# A nanobody against a clostridial aspartate dehydrogenase

The surface this nanobody covers is made of a loop stretch near the start of the target chain and a helix, with the turn that follows it, near the end. The target is an aspartate dehydrogenase from Clostridia, possibly just one domain of it. Nothing here is measured: every structure and every effect is a prediction.

Target sequence: MAFFKKVPAVSYDPATQEPAVRRSICTGEMTVGFIDRRTGQFHDLRRVDGPKELEEFRKSVGGAEIKTIY

Starting nanobody: DVQLVESGGGLVQAGGSLRLSCAASGFTFSGYVMYWGRQAPGKGREWVSGILADGSETAYASSVKGRFTISRDNAKNTLYLQMNNLKPEDTALYYCVKFDIAGDIGVDPDSPNLYWGQGTQVTVSS

A model of the two together, with the target as the first chain:
């Protein structure tokens, strides 16, 4: 029905929240979530286990740029 | 307050080209999937083209694929539609469209969760 493959959207406020992935240098584990733009704090949603799950997160935030943090 | 202001429409002969612009304000433009929609006289609204928030993926209605190109400039808060090889069937009011929810990437044009701009008229004469 849609132009793009639909995934469940994550409701967030781009004015105050920045989509991000935290990546462990030691283990390579990735956790997706949002950085509060005012405080710089990362609030995790869930762990992701590879490029496919990271792409699903990117689509759930409408294809917004995902910042990488460590 | 959200504003979507379309421009660049006009009267053009078949085979001609136009470039539409949409100036966006009142929201974080770079966080939203954006669409061009259109409505011809006496017809329902239809999607023309869409683009992801970062511009990385685009999509087109089959009737315009190969002739129209959507793009965005997130630094200028502007959405574009380049329209080439225009046909009389392209005559319509063209709208810039935003979803309520930043993450939403695919709904039909009759959804109540959409903001439609003011529209810019494109008229293609034969």
């Amino acid at each position: 029905m849609a132009f793009f493959k639909k995934v469940p959207a994550v409701s967030y406020d781009p004015a105050t929240q920045e989509p991000a992935v935290r990546r462990s240098i030691c283990t390579g584990e990735m956790t997706v979530g949002f950085i509060d733009r005012r405080t710089g704090q990362f609030h995790d949603l869930r762990r992701v286990d590879g490029p496919k799950e990271l792409e699903e997160f990117r689509k759930s935030v409408g294809g917004a740029e995902i910042k990488t943090i460590y | 307050d959200v504003q979507l202001v379309e421009s660049g429409g006009g009267l053009v002969q078949a085979g001609g080209s136009l470039r539409l612009s949409c100036a966006a304000s009142g929201f974080t433009f770079s966080g939203y999937v954006m669409y061009w929609g259109r409505q011809a006289p006496g017809k329902g609204r239809e999607w023309v083209s869409g683009i992801l928030a970062d511009g990385s993926e685009t999509a087109y209605a089959s009737s315009v694929k190969g002739r129209f190109t959507i793009s965005r400039d997130n630094a200028k808060n502007t959405l574009y539609l380049q329209m080439n090889n225009l046909k009389p069937e392209d005559t319509a009011l063209y709208y810039c469209v935003k979803f309520d929810i930043a993450g939403d990437i695919g709904v039909d044009p009759d959804s109540p969760n959409l903001y439609w701009g003011q529209g810019t008229q494109v008229t293609v004469s034969s």

Numbering runs sequentially along each chain, with no antibody scheme. At the outset, the binder's Y35, W47 and A59 meet the target's F3, and Y35 and A59 also meet its F4. CDR2 lies along the target's R58 and K59 in the helix and its G62 to A64 turn, while parts of CDR1 and CDR3 cover its S11 to P14 loop. All replacements are in the binder, and each step is compared with the working design, the best so far.

## Step 1: G31F and D54V

G31F with D54V is worth a look, because the pair is predicted to impair binding severely. G31 in CDR1 only grazes the target's Y12, P14 and V61, whereas D54 in CDR2 forms a salt bridge with the target's R58 and a backbone hydrogen bond with its G63. The variant has no reliable pose. Valine cannot keep the salt bridge, and phenylalanine may be too bulky.

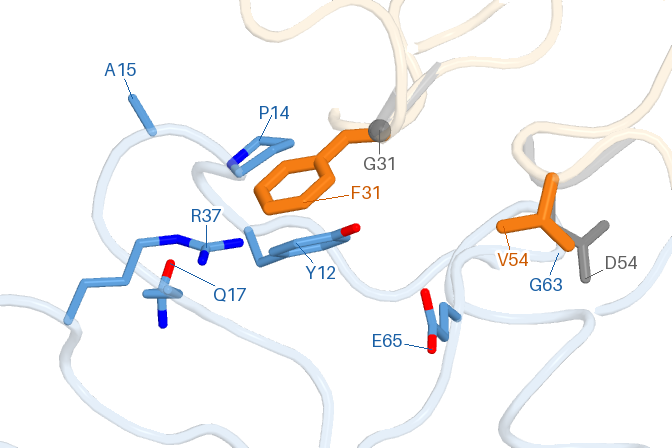
G31F and D54V laid onto the earlier pose near target Y12, P14 and G63, with old side chains gray, new ones orange and target residues blue. Each close-up shows one of several predicted models, with close polar atoms joined by dashes; the text goes by what most predictions agree on, which may be fewer bonds.

## Step 2: V33I, L52Y and D110E

Next come V33I, L52Y and D110E, and predicted affinity worsens. The binder's V33 rests on the target's G62, L52 lies against its F4, K59 and G63, and D110 has no lasting contact. All three side chains grow, but without a trustworthy pose the loss cannot be pinned on any one.

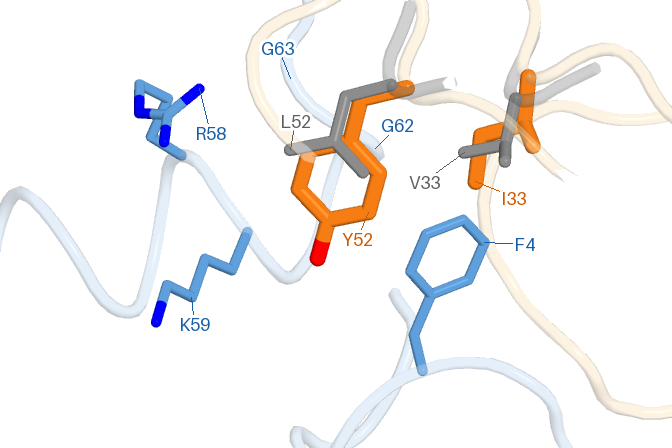
L52Y and V33I beside target F4, K59, G62 and G63.

## Step 3: I105Q

With I105Q applied, binding is presumably much reduced. I105 in CDR3 sits against the target's F4, K59 and G62, and with glutamine the complex is no longer placed with confidence. In this setting, an amide seems a poor substitute for that hydrophobic contact. The starting nanobody remains the working design.

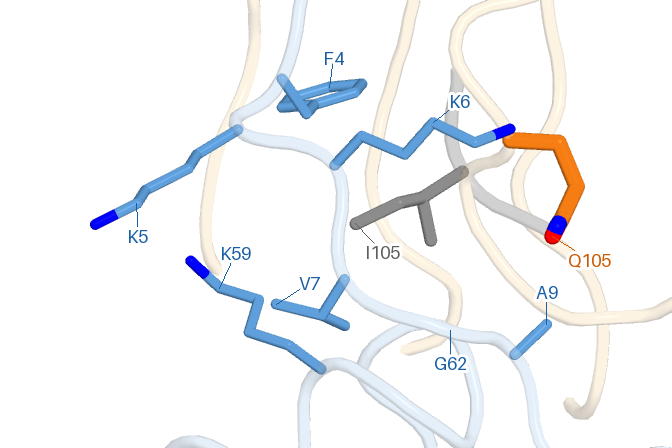
I105Q laid onto the earlier pose near target F4, K59 and G62.

## Step 4: G31A, L52Y and I105Q

G31A, L52Y and I105Q together deserve a look, because they are predicted to improve binding. All three enter the working design. A31 now rests on the target's P14, and Y52 keeps leucine's partners while extending to G62. Q105 trades isoleucine's packing for contact with the target's A9 and a hydrogen bond to the K59 backbone.

Elsewhere, the binder's V33 reaches the target's F4, I101 reaches Y12, and A102 makes a backbone hydrogen bond with Y12. T28 leaves the target's P14, and D54 loses its backbone bond to G63. Since I105Q alone and L52Y in other company both fared poorly, the gain appears to depend on the combination.

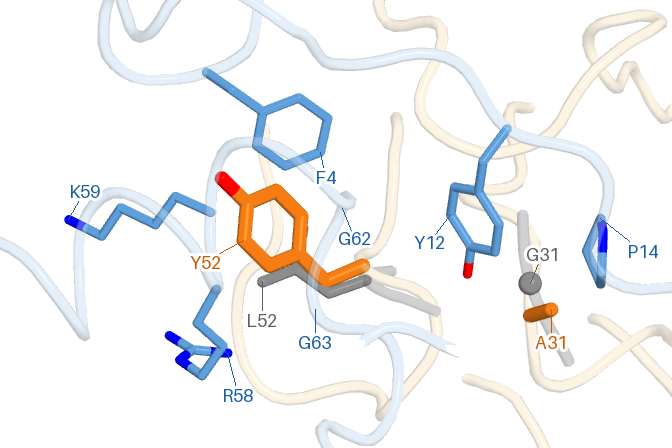
L52Y and G31A with target F4, P14, K59, G62 and G63.

## Step 5: Y35I, I51V and A53S

We try Y35I, I51V and A53S, and computed affinity falls sharply. The binder's Y35 lies against the target's F3 and F4, I51 only brushes F4, and A53 touches A64 while bonding backbone to backbone with G62. No dependable pose emerges. Losing a ring beside two phenylalanines is a plausible cause, though it is not isolated.

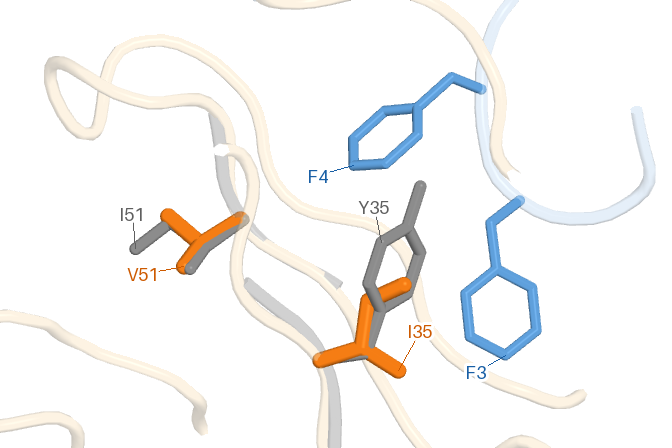
Y35I and I51V laid onto the earlier pose beside target F3 and F4.

## Step 6: Y52Q and D104Q

With Y52Q and D104Q in place, binding is expected to be far weaker. The binder gives up the ring covering the target's F4, K59, G62 and G63, along with the carboxylate that hydrogen bonds to its S11. The pose becomes uncertain, and either loss could be responsible.

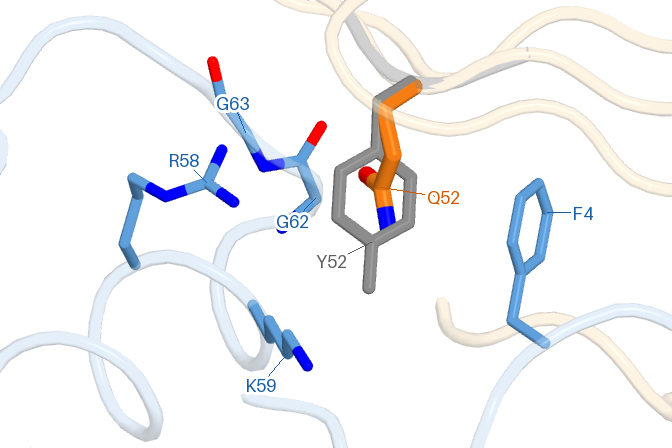
Y52Q laid onto the earlier pose near target F4, K59, G62 and G63.

## Step 7: Y52D

Y52D merits a look, because on its own it is predicted to impair binding badly. An acid near the target's R58 and K59 might seem attractive, yet no convincing pose results. The site probably needs nonpolar surface against the target's F4 and glycines, which aspartate cannot supply.

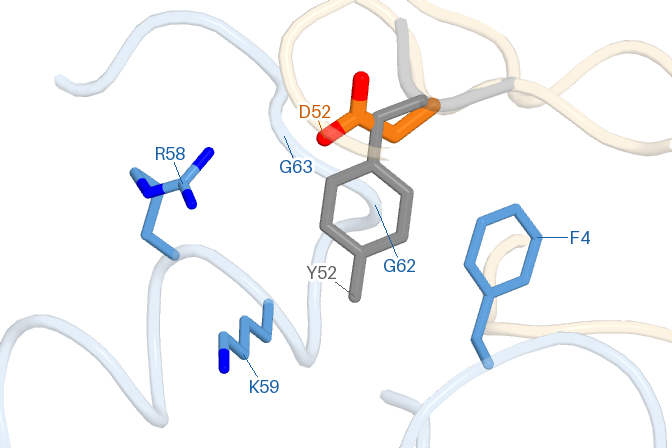
Y52D laid onto the earlier pose near target F4, R58 and K59.

## Step 8: I51F and I101V

For I51F with I101V, modelled affinity is much worse, and the pose is unreliable. The binder's I51 hardly meets the target's F4, so a ring there may instead disturb the nanobody's own packing. Valine also shortens the CDR3 side chain lying on the target's S11 and Y12. The two effects cannot be separated.

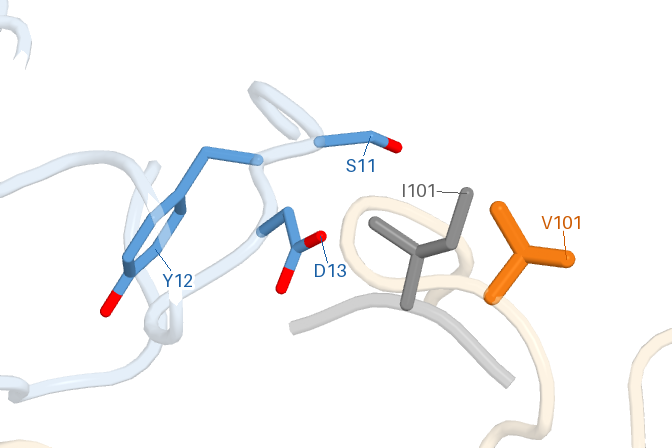
I101V laid onto the earlier pose beside target S11, Y12 and D13.

## Step 9: Y32R and G103P

With Y32R and G103P applied, binding is presumably greatly reduced. R32 still touches the target's P14, as tyrosine did, and P103 rests on its A9 where glycine only skimmed the surface. However, the binder loses A31's contact with P14, D104's hydrogen bond to S11 and Q105's contact with A9. Proline may distort CDR3, although arginine could share the blame.

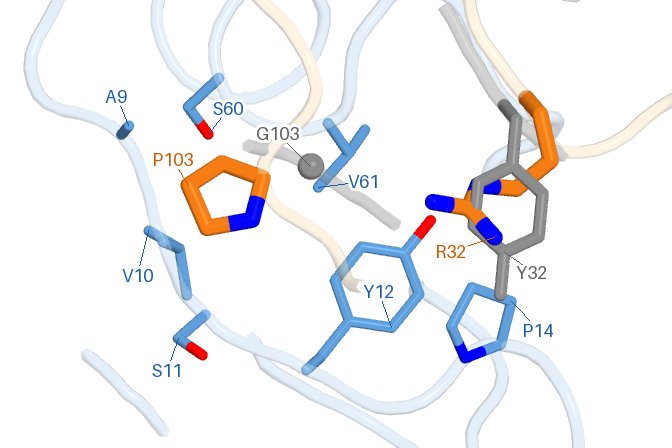
G103P and Y32R near target A9, S11 and P14.

## Step 10: G50S, Y52R and A53L

G50S, Y52R and A53L are worth examining, because together they are predicted to weaken binding greatly. They remove the Y52 ring and enlarge two small CDR2 residues: G50, at the edge of the target's F3 and F4, and A53, against its G62 and A64. Crowding is possible, but there is no credible pose to confirm it.

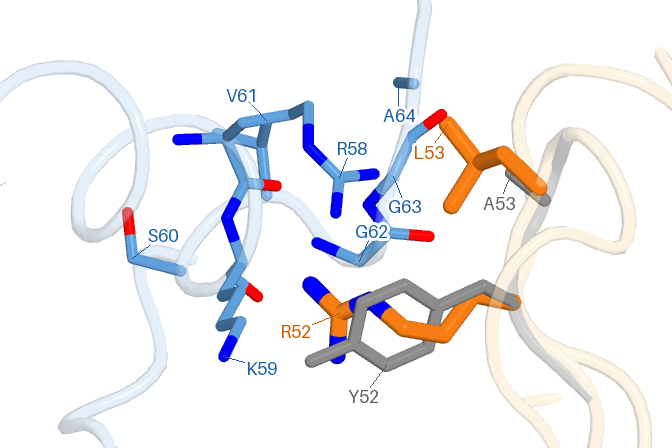
Y52R and A53L laid onto the earlier pose near target K59, G62, G63 and A64.

## Step 11: Y52R

Y52R now goes in alone, and predicted affinity again drops steeply, with no secure pose. This replacement could therefore suffice to explain the previous result. Arginine likely covers the target's F4 and glycines less well than tyrosine, and brings positive charge toward its R58 and K59.

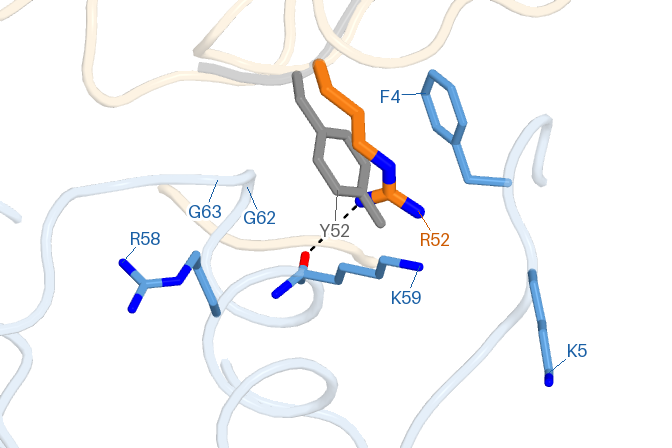
Y52R beside target F4, R58, K59, G62 and G63.

## Step 12: Y52S, S56T and T58Q

With Y52S, S56T and T58Q, binding is expected to fall a long way, and the pose is unresolved. The binder's S56 had hydrogen bonded to the target's R58, while T58 scarcely reached its F4. Threonine keeps a hydroxyl, so suspicion falls mainly on shrinking Y52, in line with the other polar replacements there.

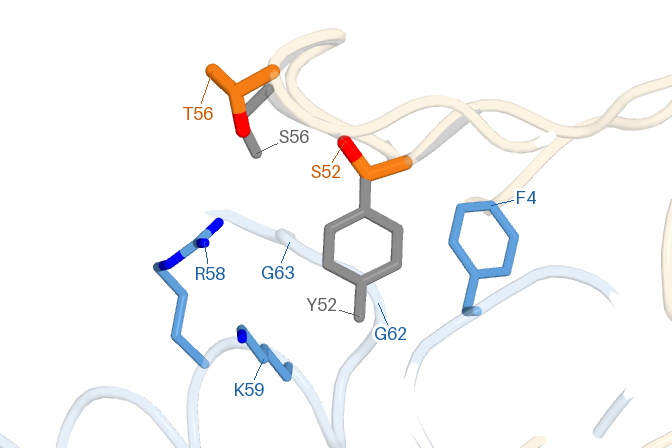
Y52S and S56T laid onto the earlier pose near target F4, R58 and K59.

## Step 13: G50Y and A59R

G50Y with A59R deserves attention, because it is predicted to impair binding heavily. The binder's G50 borders the target's F3 and F4, and A59 sits directly against both. No firm pose is found, perhaps because these small residues leave room that the phenylalanines need.

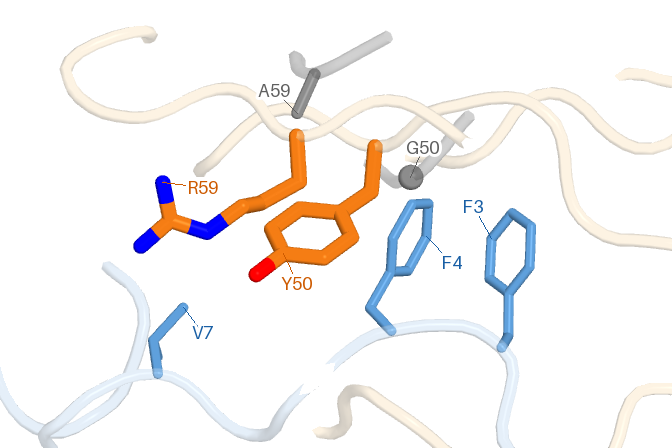
A59R and G50Y beside target F3, F4 and V7.

## Step 14: E57W

We try E57W, and computed affinity is far lower, with no well-defined pose. The binder's E57 forms salt bridges with the target's R58 and K59, although it also lies near the like-charged E55. Removing that repulsion apparently does not make up for losing the salt bridges and accommodating a large ring.

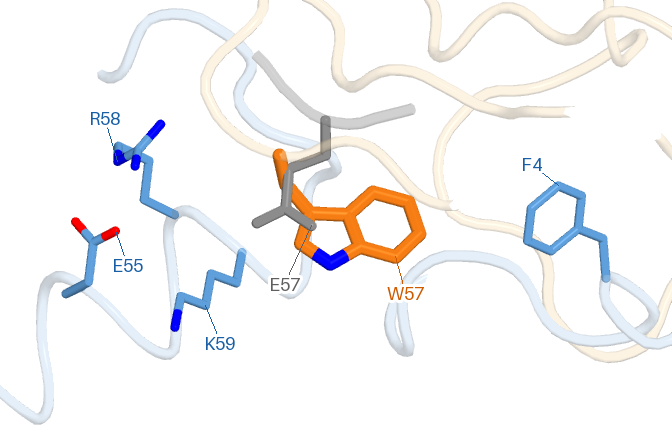
E57W near target F4, E55, R58 and K59.

## Step 15: Y35R, A53R and Q105A

With Y35R, A53R and Q105A applied, binding is presumably far weaker. Arginines replace residues facing the target's F3 and F4 and its G62 turn, while alanine removes the amide that bonds to its K59 backbone. Any of these could matter, and the pose is too uncertain to say which. The working design is still that of step 4.

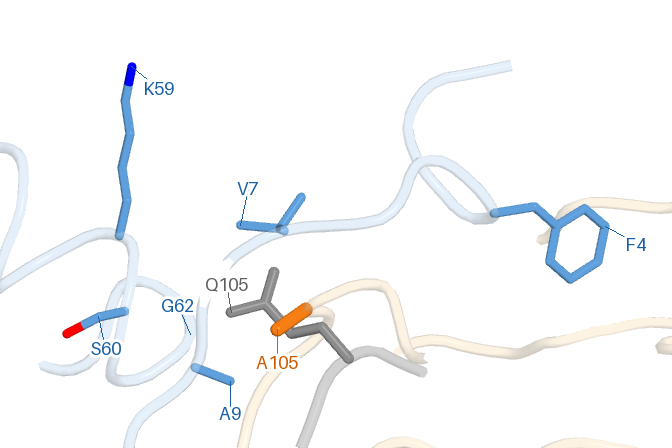
Q105A near target A9, K59 and S60.

## Step 16: I101N

I101N is worth a look, because it is predicted to improve binding greatly, and it joins the working design. Where isoleucine lay against the target's S11 and Y12, asparagine hydrogen bonds to S11. The binder's D54 also regains its backbone bond with the target's G63, though Q105 leaves A9. A short polar side chain seems better matched to the serine than a purely hydrophobic one.

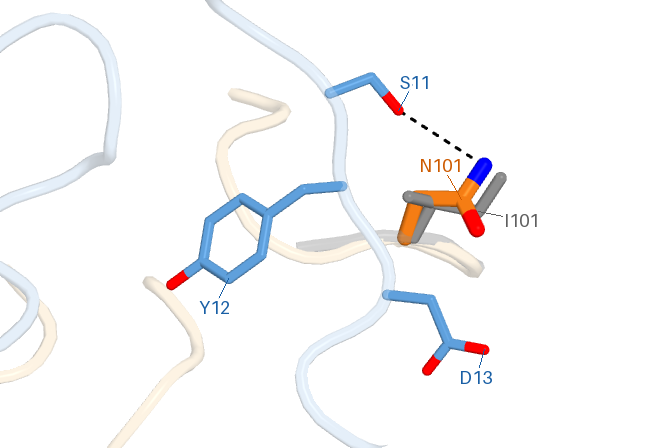
I101N beside target S11, Y12 and D13.

## Step 17: V33I and P112D

Next are V33I and P112D, and predicted affinity is roughly maintained. The binder's I33 touches the target's F4 and G62 just as valine did, and position 112 has no lasting contact before or after. The binder's V107 picks up the target's A2, without evident benefit. Neither replacement is kept at this step.

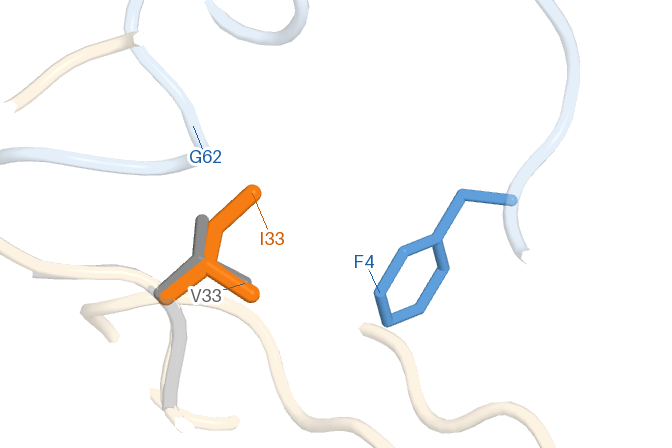
V33I beside target F4 and G62.

## Step 18: A31T and N101Q

With A31T and N101Q applied, binding is expected to be reduced, so the working design stands. T31 keeps alanine's contact with the target's P14. Q101 gives up the hydrogen bond to S11, instead touching Y12 and bonding to the D13 backbone, while the binder's E57 gains contact with F4. The longer amide may overshoot the serine, but a cost from threonine cannot be excluded.

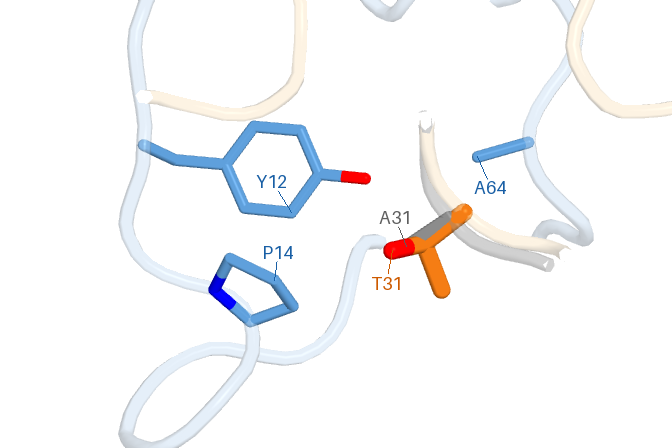
A31T near target Y12, P14 and A64.

## Step 19: V33I and F99P

V33I with F99P merits a look, because the pair is predicted to improve binding, and both are kept. I33 again meets the target's F4 and G62, and neither residue at position 99 holds a steady contact. The gains lie further along CDR3: Q105 returns to the target's A9 and bonds to its S60 backbone, and G106 makes a backbone hydrogen bond with its F3. Proline may help shape the loop, though it is never tested without I33.

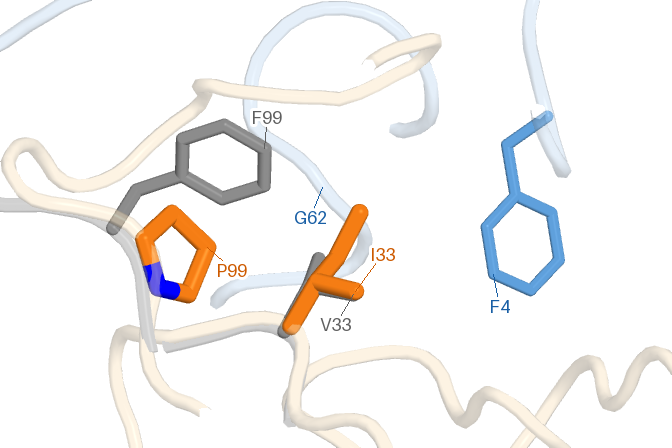
V33I and F99P, with target F4 and G62.

## The resulting design

The best design overall comes from step 19 and carries G31A, V33I, L52Y, F99P, I101N and I105Q. Its predicted binding is far better than that of the start, and its interface is modelled with confidence.

Final nanobody: DVQLVESGGGLVQAGGSLRLSCAASGFTFSAYIMYWGRQAPGKGREWVSGIYADGSETAYASSVKGRFTISRDNAKNTLYLQMNNLKPEDTALYYCVKPDNAGDQGVDPDSPNLYWGQGTQVTVSS

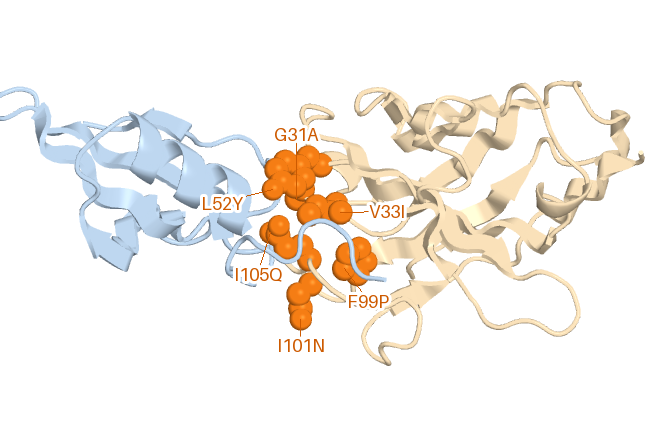
The whole final complex, target pale blue and binder pale orange, with side chains that differ from the start as orange spheres.

## What this target wants

Around the target's F3 and F4, the predictions favor a nonpolar lining from the binder's I33, Y35, W47, Y52 and A59, with positions 50 and 59 left small. Position 52 suits a large, mostly hydrophobic side chain that also covers the target's glycine turn. Every charged or small polar replacement tried there fares badly, as does glutamine, though only aspartate and arginine are tested alone.

At the helix, they favor keeping the binder's D54 and E57 acidic, opposite the target's R58 and K59, with S56 hydrogen bonding to R58. The backbones of A53 and D54 pair with the target's G62 and G63.

Along the target's S11 to P14 loop, they favor small A31 and A102, with Y32 beside them and D104 bonding to S11. Asparagine at 101 gives the largest predicted gain, although its own bond to S11 is not a steady feature of the final model. Q105 reaches the backbone at the target's helix end, but succeeds only alongside A31 and Y52, while P99 may support CDR3 indirectly.

The predictions argue against stripping aromatic cover from the target's phenylalanines, crowding the small residues beside them, or removing the acids that face its basic helix.